The target is an MIP18 family-like domain-containing protein from Pseudomonadota.

Target sequence: MDRGLRDRVEQALTSVIDPETGRDLVAMGLIYGIRTEGGLAEVEMTTTTRGCPLSEMLRLGAEAAVAGVPGVARAEVRLTWDPPWTPERMRPL

Starting nanobody (VHH), numbered sequentially along the chain: DVQLVESGGGLVQAGGSLRLSCAASGFTSSLIAEYWGRQAPGKGREWVSFISGKDGSTAYASSVKGRFTISRDNAKNTLYLQMNNLKPEDTALYYCAKMYLENGPVQTSWGQGTQVTVSS

Predicted structure:
Amino acid sequence: MDRGLRDRVEQALTSVIDPETGRDLVAMGLIYGIRTEGGLAEVEMTTTTRGCPLSEMLRLGAEAAVAGVPGVARAEVRLTWDPPWTPERMRPL
Amino acid sequence: DVQLVESGGGLVQAGGSLRLSCAASGFTSSLIAEYWGRQAPGKGREWVSFISGKDGSTAYASSVKGRFTISRDNAKNTLYLQMNNLKPEDTALYYCAKMYLENGPVQTSWGQGTQVTVSS
């Protein structure tokens, strides 16, 4: 894993805002994992509720943010609810 | 800089209809999504509806599905929310937002909102 690239991908994900809280995806604890190898960036993310239609909007935003990072040739962002998200995952204000 | 201005709010009787507009000024390089949210007095923000910039697909919060319709006029750069069968619970400040790419990171712009008040 390229840690420098991984950290830039994480930083880019902070540009995507959850419209119900006004907080970014990383602050909400919605990003479960980031892996980088070569030019591939793989992101595992969740939303607060399984099957919520807002989930696809947030995934699209995350995908766009990651794809724009210098050094990323391919961005793959997938949704998961296993484990389910809980409010304890949010970063303190 | 994208600026968003909502209009079309007002006072309406329960069961009535309103059409909200969100006029955008400025240009965006790549639209990701547009959406409506609302905030009732003393309450948190609630997502209402979005339309995808990718394929125009739409989605709705369960509380408004079947009553509200989101649409976009690309020529006028304007987002709409048609609200039918309004209920007192729909009383809120309604705001639009646009998520887009411009010169790097994802950007989100919000309007200041338009008030909708539904009397019983």

Every structure and every change in binding described here is a computational prediction, not a measurement.

## Mutant 1: positions 50 and 103

F50G+N103G improves predicted binding and becomes the current lead. In the binder's CDR2, the ring of F50 rests against target M57, whereas glycine leaves only a marginal contact. Position 103, in CDR3, has no lasting contact with the target before or after. Removing a bulky ring may let the surfaces settle together more easily, but neither mutation is tested alone, so neither can take the credit.

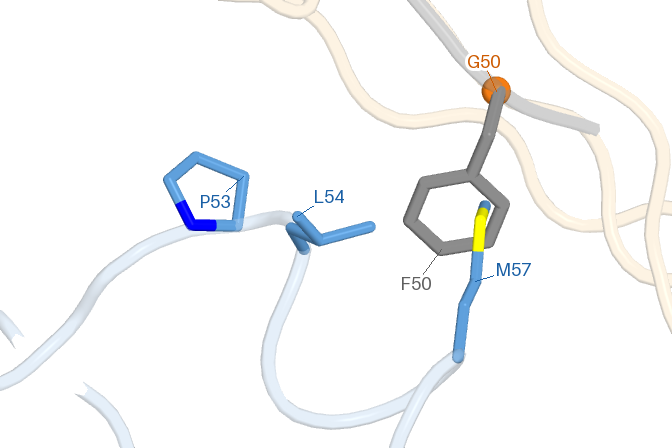
F50G beside target P53, L54 and M57, with the old side chain in gray, the new one in orange and target residues in blue. These views use one predicted model apiece and draw its polar contacts as dashes; only those that persist from model to model count as bonds in the text.

## Mutant 2: position 59

A59I underperforms the current lead in silico and is dropped. In CDR2, A59 lies against the target's loop residue P53. Isoleucine keeps that contact and also reaches target M57, so the contacts alone do not explain the loss. A branched side chain may simply fit this spot less well.

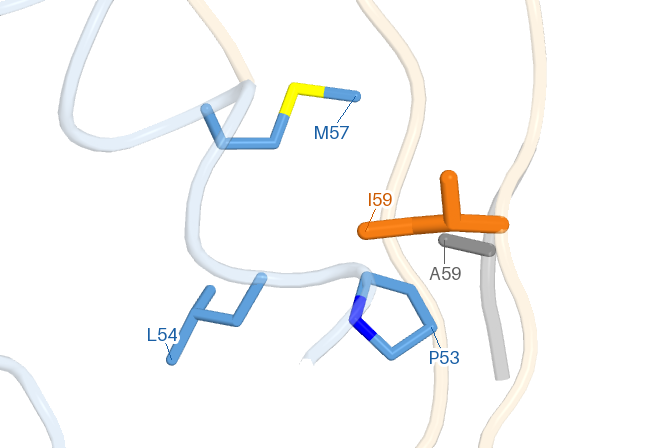
A59I with target P53, L54 and M57.

## Mutant 3: position 99

M99L is expected to be a much weaker binder, so methionine stays. Both side chains only graze target M57 and G61 from CDR3, leaving no obvious cause for so large a drop. One possibility is that slender, flexible methionine fits alongside the target helix where forked leucine cannot.

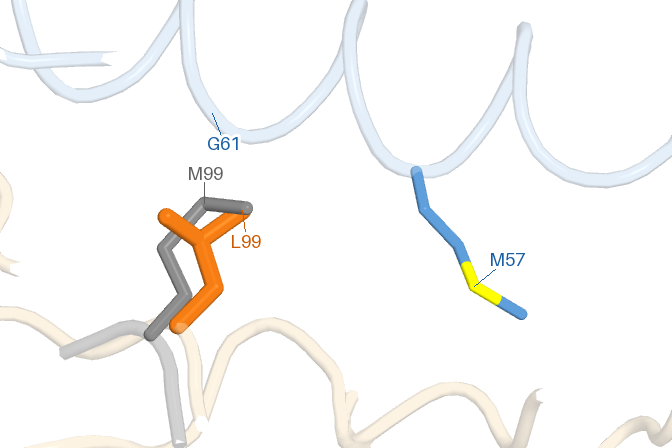
M99L with target M57 and G61.

## Mutant 4: position 33

A33L reduces predicted binding and is set aside. This CDR1 position meets target M57 with either side chain, but other contacts shift. Binder I32 loses target L60, binder A59 loses target P53, and binder V106 loses target V16, while binder W110 gains target I17. The larger leucine seems to act as a wedge, disturbing the fit well beyond its own position.

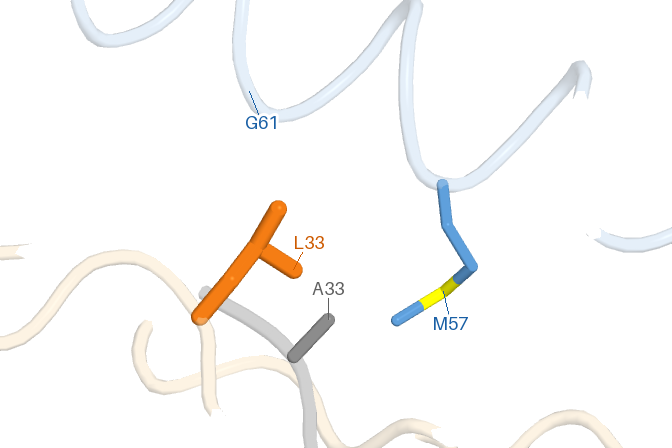
A33L with target M57 and G61.

## Mutant 5: positions 33 and 106

A33W+V106Y is a far poorer predicted binder and is discarded. In the current lead, A33 touches target M57, while V106 in CDR3 makes a backbone hydrogen bond to target S15 and nestles among target V16, A64 and A65. The mutant cannot be placed reliably on the target, so its contacts are unknown. Either large aromatic ring could overfill a space suited to a small side chain.

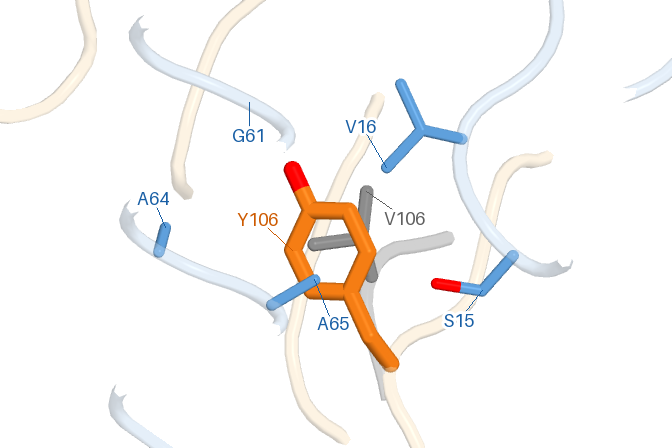
V106Y with target S15, V16, G61, A64 and A65.

## Mutant 6: positions 35 and 57

Y35F+S57G is inferior by the score, and the current lead stands. Phenylalanine in CDR1 preserves the tyrosine's contact with target M57 and adds target L54. The binder's own residue 57, in CDR2, only brushes target M57 as either serine or glycine. The cost could come from the missing tyrosine hydroxyl or a more flexible CDR2, but the contacts do not settle this.

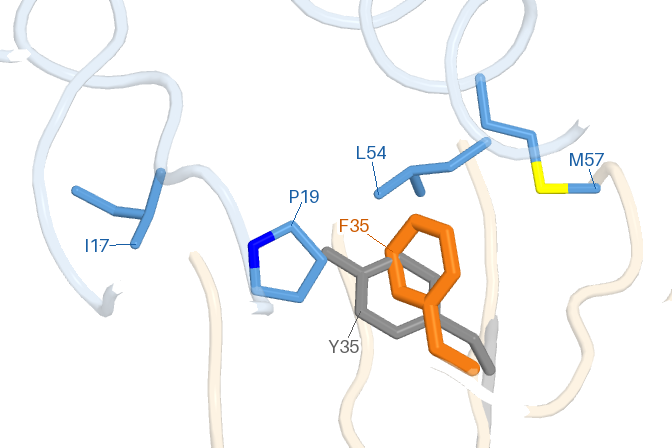
Y35F with target I17, P19, L54 and M57.

## Mutant 7: positions 54 and 106

K54M+V106N sharply reduces predicted binding and is not kept. In CDR2, K54 places a positive charge near the target's positive R59, so a neutral replacement might seem helpful. Asparagine, however, brings a polar amide to the position that faces nonpolar target V16, A64 and A65. That mismatch is a plausible cause, although the mutant yields no trustworthy complex to inspect.

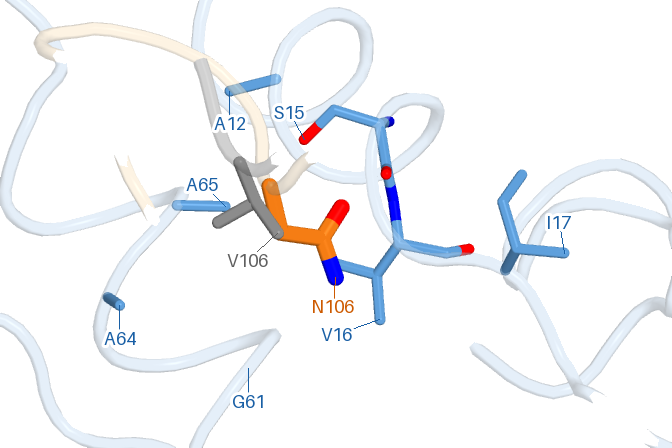
V106N, overlaid on the earlier design's pose, with target A12, S15, V16, I17, G61, A64 and A65.

## Mutant 8: positions 35 and 99

Y35M+M99Q underperforms by a wide margin in silico and is dropped. In the current lead, Y35 leans on target M57, and M99 lightly touches target M57 and G61. The mutant's binding orientation is uncertain. Losing an aromatic ring while adding a polar amide may spoil the hydrophobic surroundings of target M57.

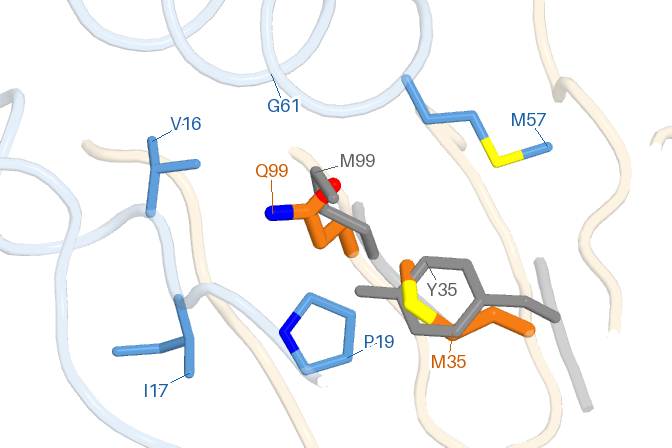
Y35M+M99Q with target V16, I17, P19, M57 and G61.

## Mutant 9: positions 52 and 106

S52K+V106W is expected to be a far weaker binder, leaving the current lead in place. In CDR2, S52 skims target M57 and L60, and lysine would bring a charge toward these nonpolar residues. Tryptophan is probably too large for the valine's niche by target V16, A64 and A65. With no dependable model of the complex, either change or both could be responsible.

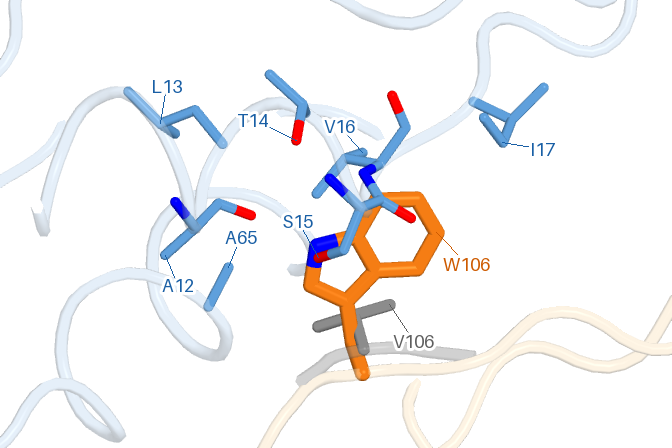
V106W, overlaid on the earlier design's pose, with target A12, L13, T14, S15, V16, I17 and A65.

## Mutant 10: positions 35 and 51

Y35L+I51L is a poorer predicted binder and is set aside. Binder L35 retains target M57 and adds target P53, while position 51 in CDR2 gives up its faint contact with target M57. Elsewhere, binder K54 gains a salt bridge to target E63, but framework W47 loses its backbone hydrogen bond to target E20, and binder V106 loses target A64. The new contacts apparently do not make up for the lost ones.

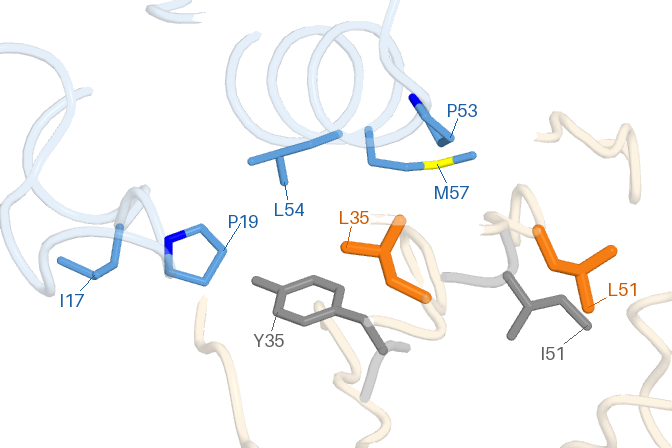
Y35L+I51L with target I17, P19, P53, L54 and M57.

## Mutant 11: positions 33 and 102

A33L+E102R is inferior by the score and is not carried forward. Position 102 in CDR3 makes no persistent target contact with either charge. Binder L33 still meets target M57, but binder I32, A59 and V106 again lose target L60, P53 and V16, respectively. A33L alone produces the same losses, which points to the leucine as the likely cause.

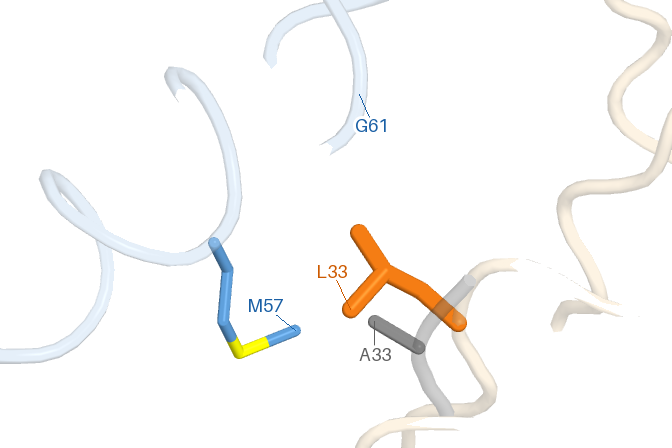
A33L beside target M57 and G61.

## Mutant 12: positions 32 and 54

With I32V+K54L, predicted binding is greatly reduced, and the current lead is retained. Valine in CDR1 keeps the isoleucine's contacts with target L60 and A64. Leucine removes the charge near target R59 but makes only glancing contact with target L60. Binder A33 loses target M57 and binder V106 loses target V16, while binder W110 gains target I17. This suggests a shifted fit that outweighs any relief of charge repulsion.

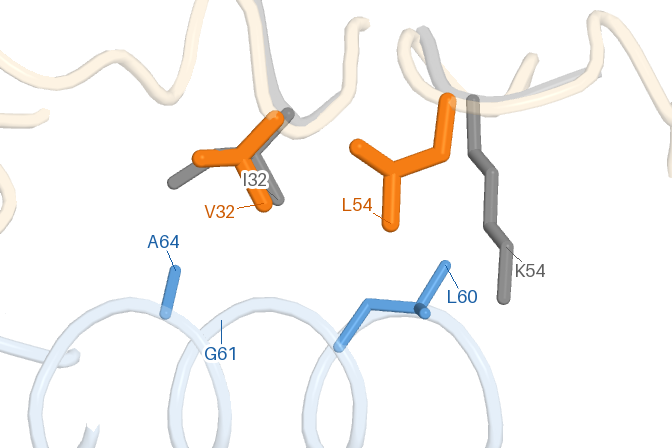
I32V+K54L with target L60, G61 and A64.

## Mutant 13: positions 31 and 52

L31P+S52T outperforms the current lead in silico and replaces it, with F50G+N103G retained. Where serine only skims target M57 and L60, threonine sits properly against L60, plausibly through its extra methyl group. Position 31 has no stable target contact in either form, although proline could help by stiffening CDR1. The two contributions cannot be separated here.

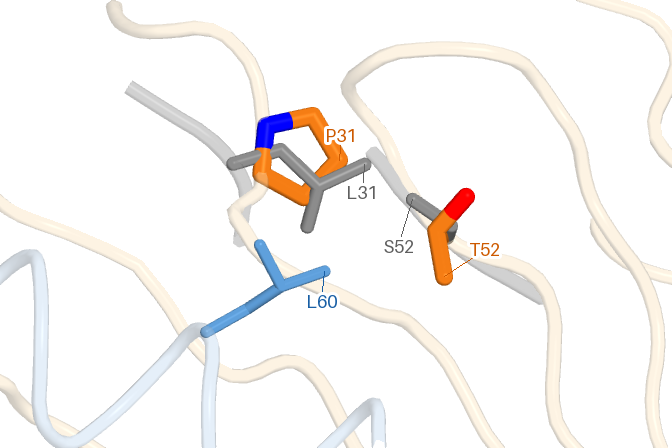
L31P+S52T with target L60.

## Mutant 14: positions 35 and 106

Y35I+V106Y is far inferior by the score and is discarded. In the current lead, Y35 spans target P19 and M57, and V106 holds its backbone hydrogen bond to target S15 and its contacts with target V16, A64 and A65. No reliable bound arrangement emerges, as with the earlier replacements of V106. The pattern suggests a need for a compact nonpolar residue there, although each replacement comes with a second mutation.

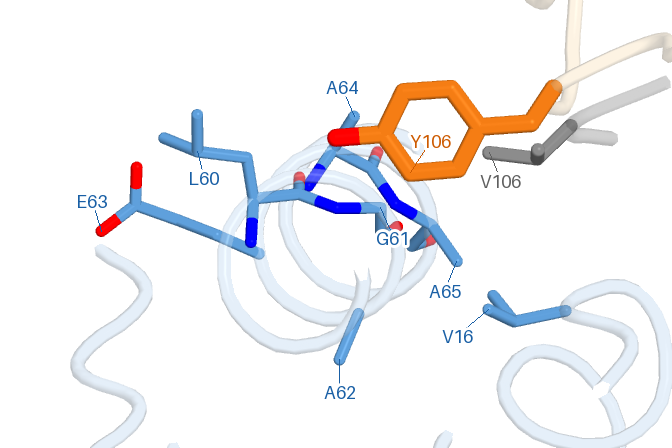
V106Y, overlaid on the earlier design's pose, with target V16, L60, G61, A62, E63, A64 and A65.

## Mutant 15: position 32

I32V is expected to be a weaker binder, so isoleucine stays. Binder I32 bridges target L60 and A64, one helical turn apart, whereas valine here reaches only L60. Valine keeps both contacts in mutant 12 and that design also fares poorly, so the isoleucine's extra carbon may matter for snugness as well as reach.

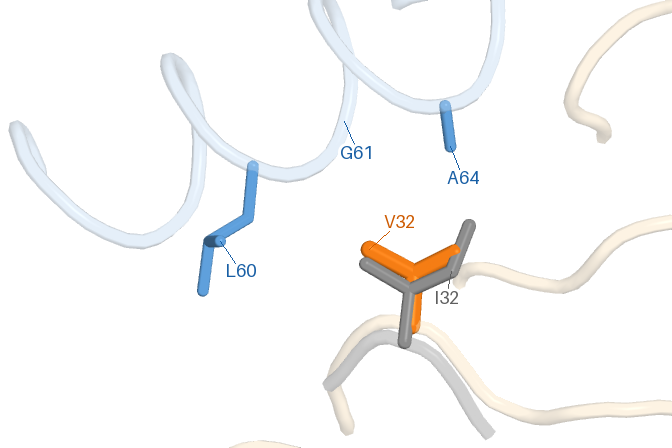
I32V with target L60, G61 and A64.

## Mutant 16: position 52

T52M is a better predicted binder and becomes the current lead. Threonine contacts only target L60, while methionine lies along target E56, M57 and L60. Because this is a single mutation, the gain belongs to position 52. A long, flexible, uncharged side chain probably covers more of this helix face without crowding it.

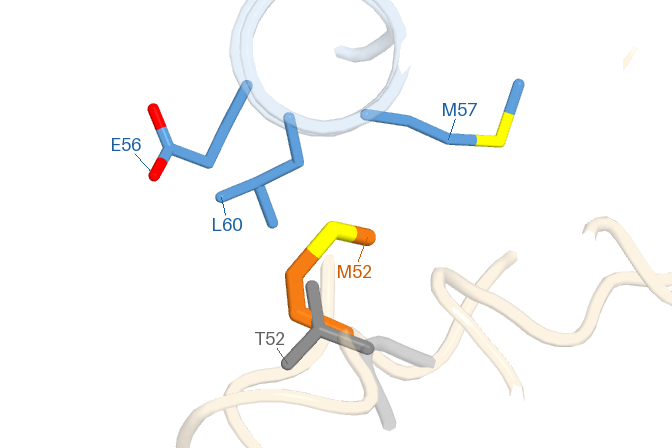
T52M with target E56, M57 and L60.

## What the target wants

The best design overall is mutant 16, which carries L31P+F50G+S52M+N103G relative to the start. It is expected to be a much stronger binder than the starting nanobody, and its interface is predicted with confidence.

Final sequence: DVQLVESGGGLVQAGGSLRLSCAASGFTSSPIAEYWGRQAPGKGREWVSGIMGKDGSTAYASSVKGRFTISRDNAKNTLYLQMNNLKPEDTALYYCAKMYLEGGPVQTSWGQGTQVTVSS

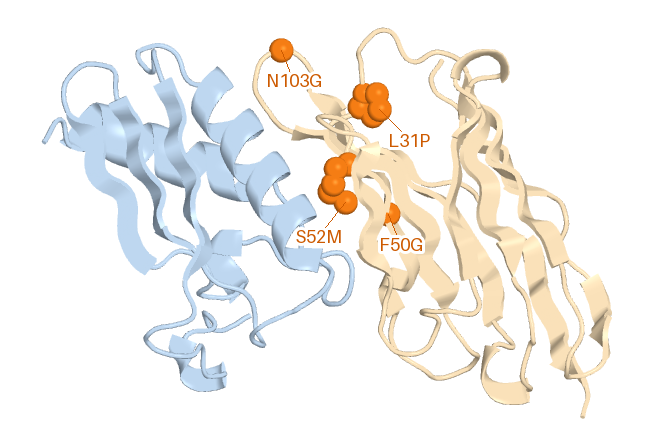
The whole final complex, with the target in pale blue, the binder in pale orange and side chains that differ from the start as orange spheres.

The predictions favor a closely fitted, mostly nonpolar surface over target M57, L60 and A64. Around target M57, they favor a small A33, an aromatic Y35 and unbranched methionines at binder positions 52 and 99. Further along the helix, binder I32 covers target L60 and A64, and binder L101 also meets A64.

Two more binder residues combine packing with backbone hydrogen bonds. The large W47, never mutated here, bonds to target E20 and also contacts target P19, P53, L54 and M57. The compact V106 bonds to target S15 and fits against target V16, A64 and A65. The binder's G50, G103 and P31 are worth keeping, though each is supported only as part of a pair.

The predictions disfavor extra bulk at binder positions 33 and 59, leucine at 99 and shortening at 32. On the evidence of paired mutations, they also disfavor replacing Y35 or putting aromatic or polar residues at 106. Binder K54 remains near target R59, and neither mutant that removes its charge does better. Above all, the predictions favor adding contact where there seems to be room, as at position 52, while leaving the existing fit intact.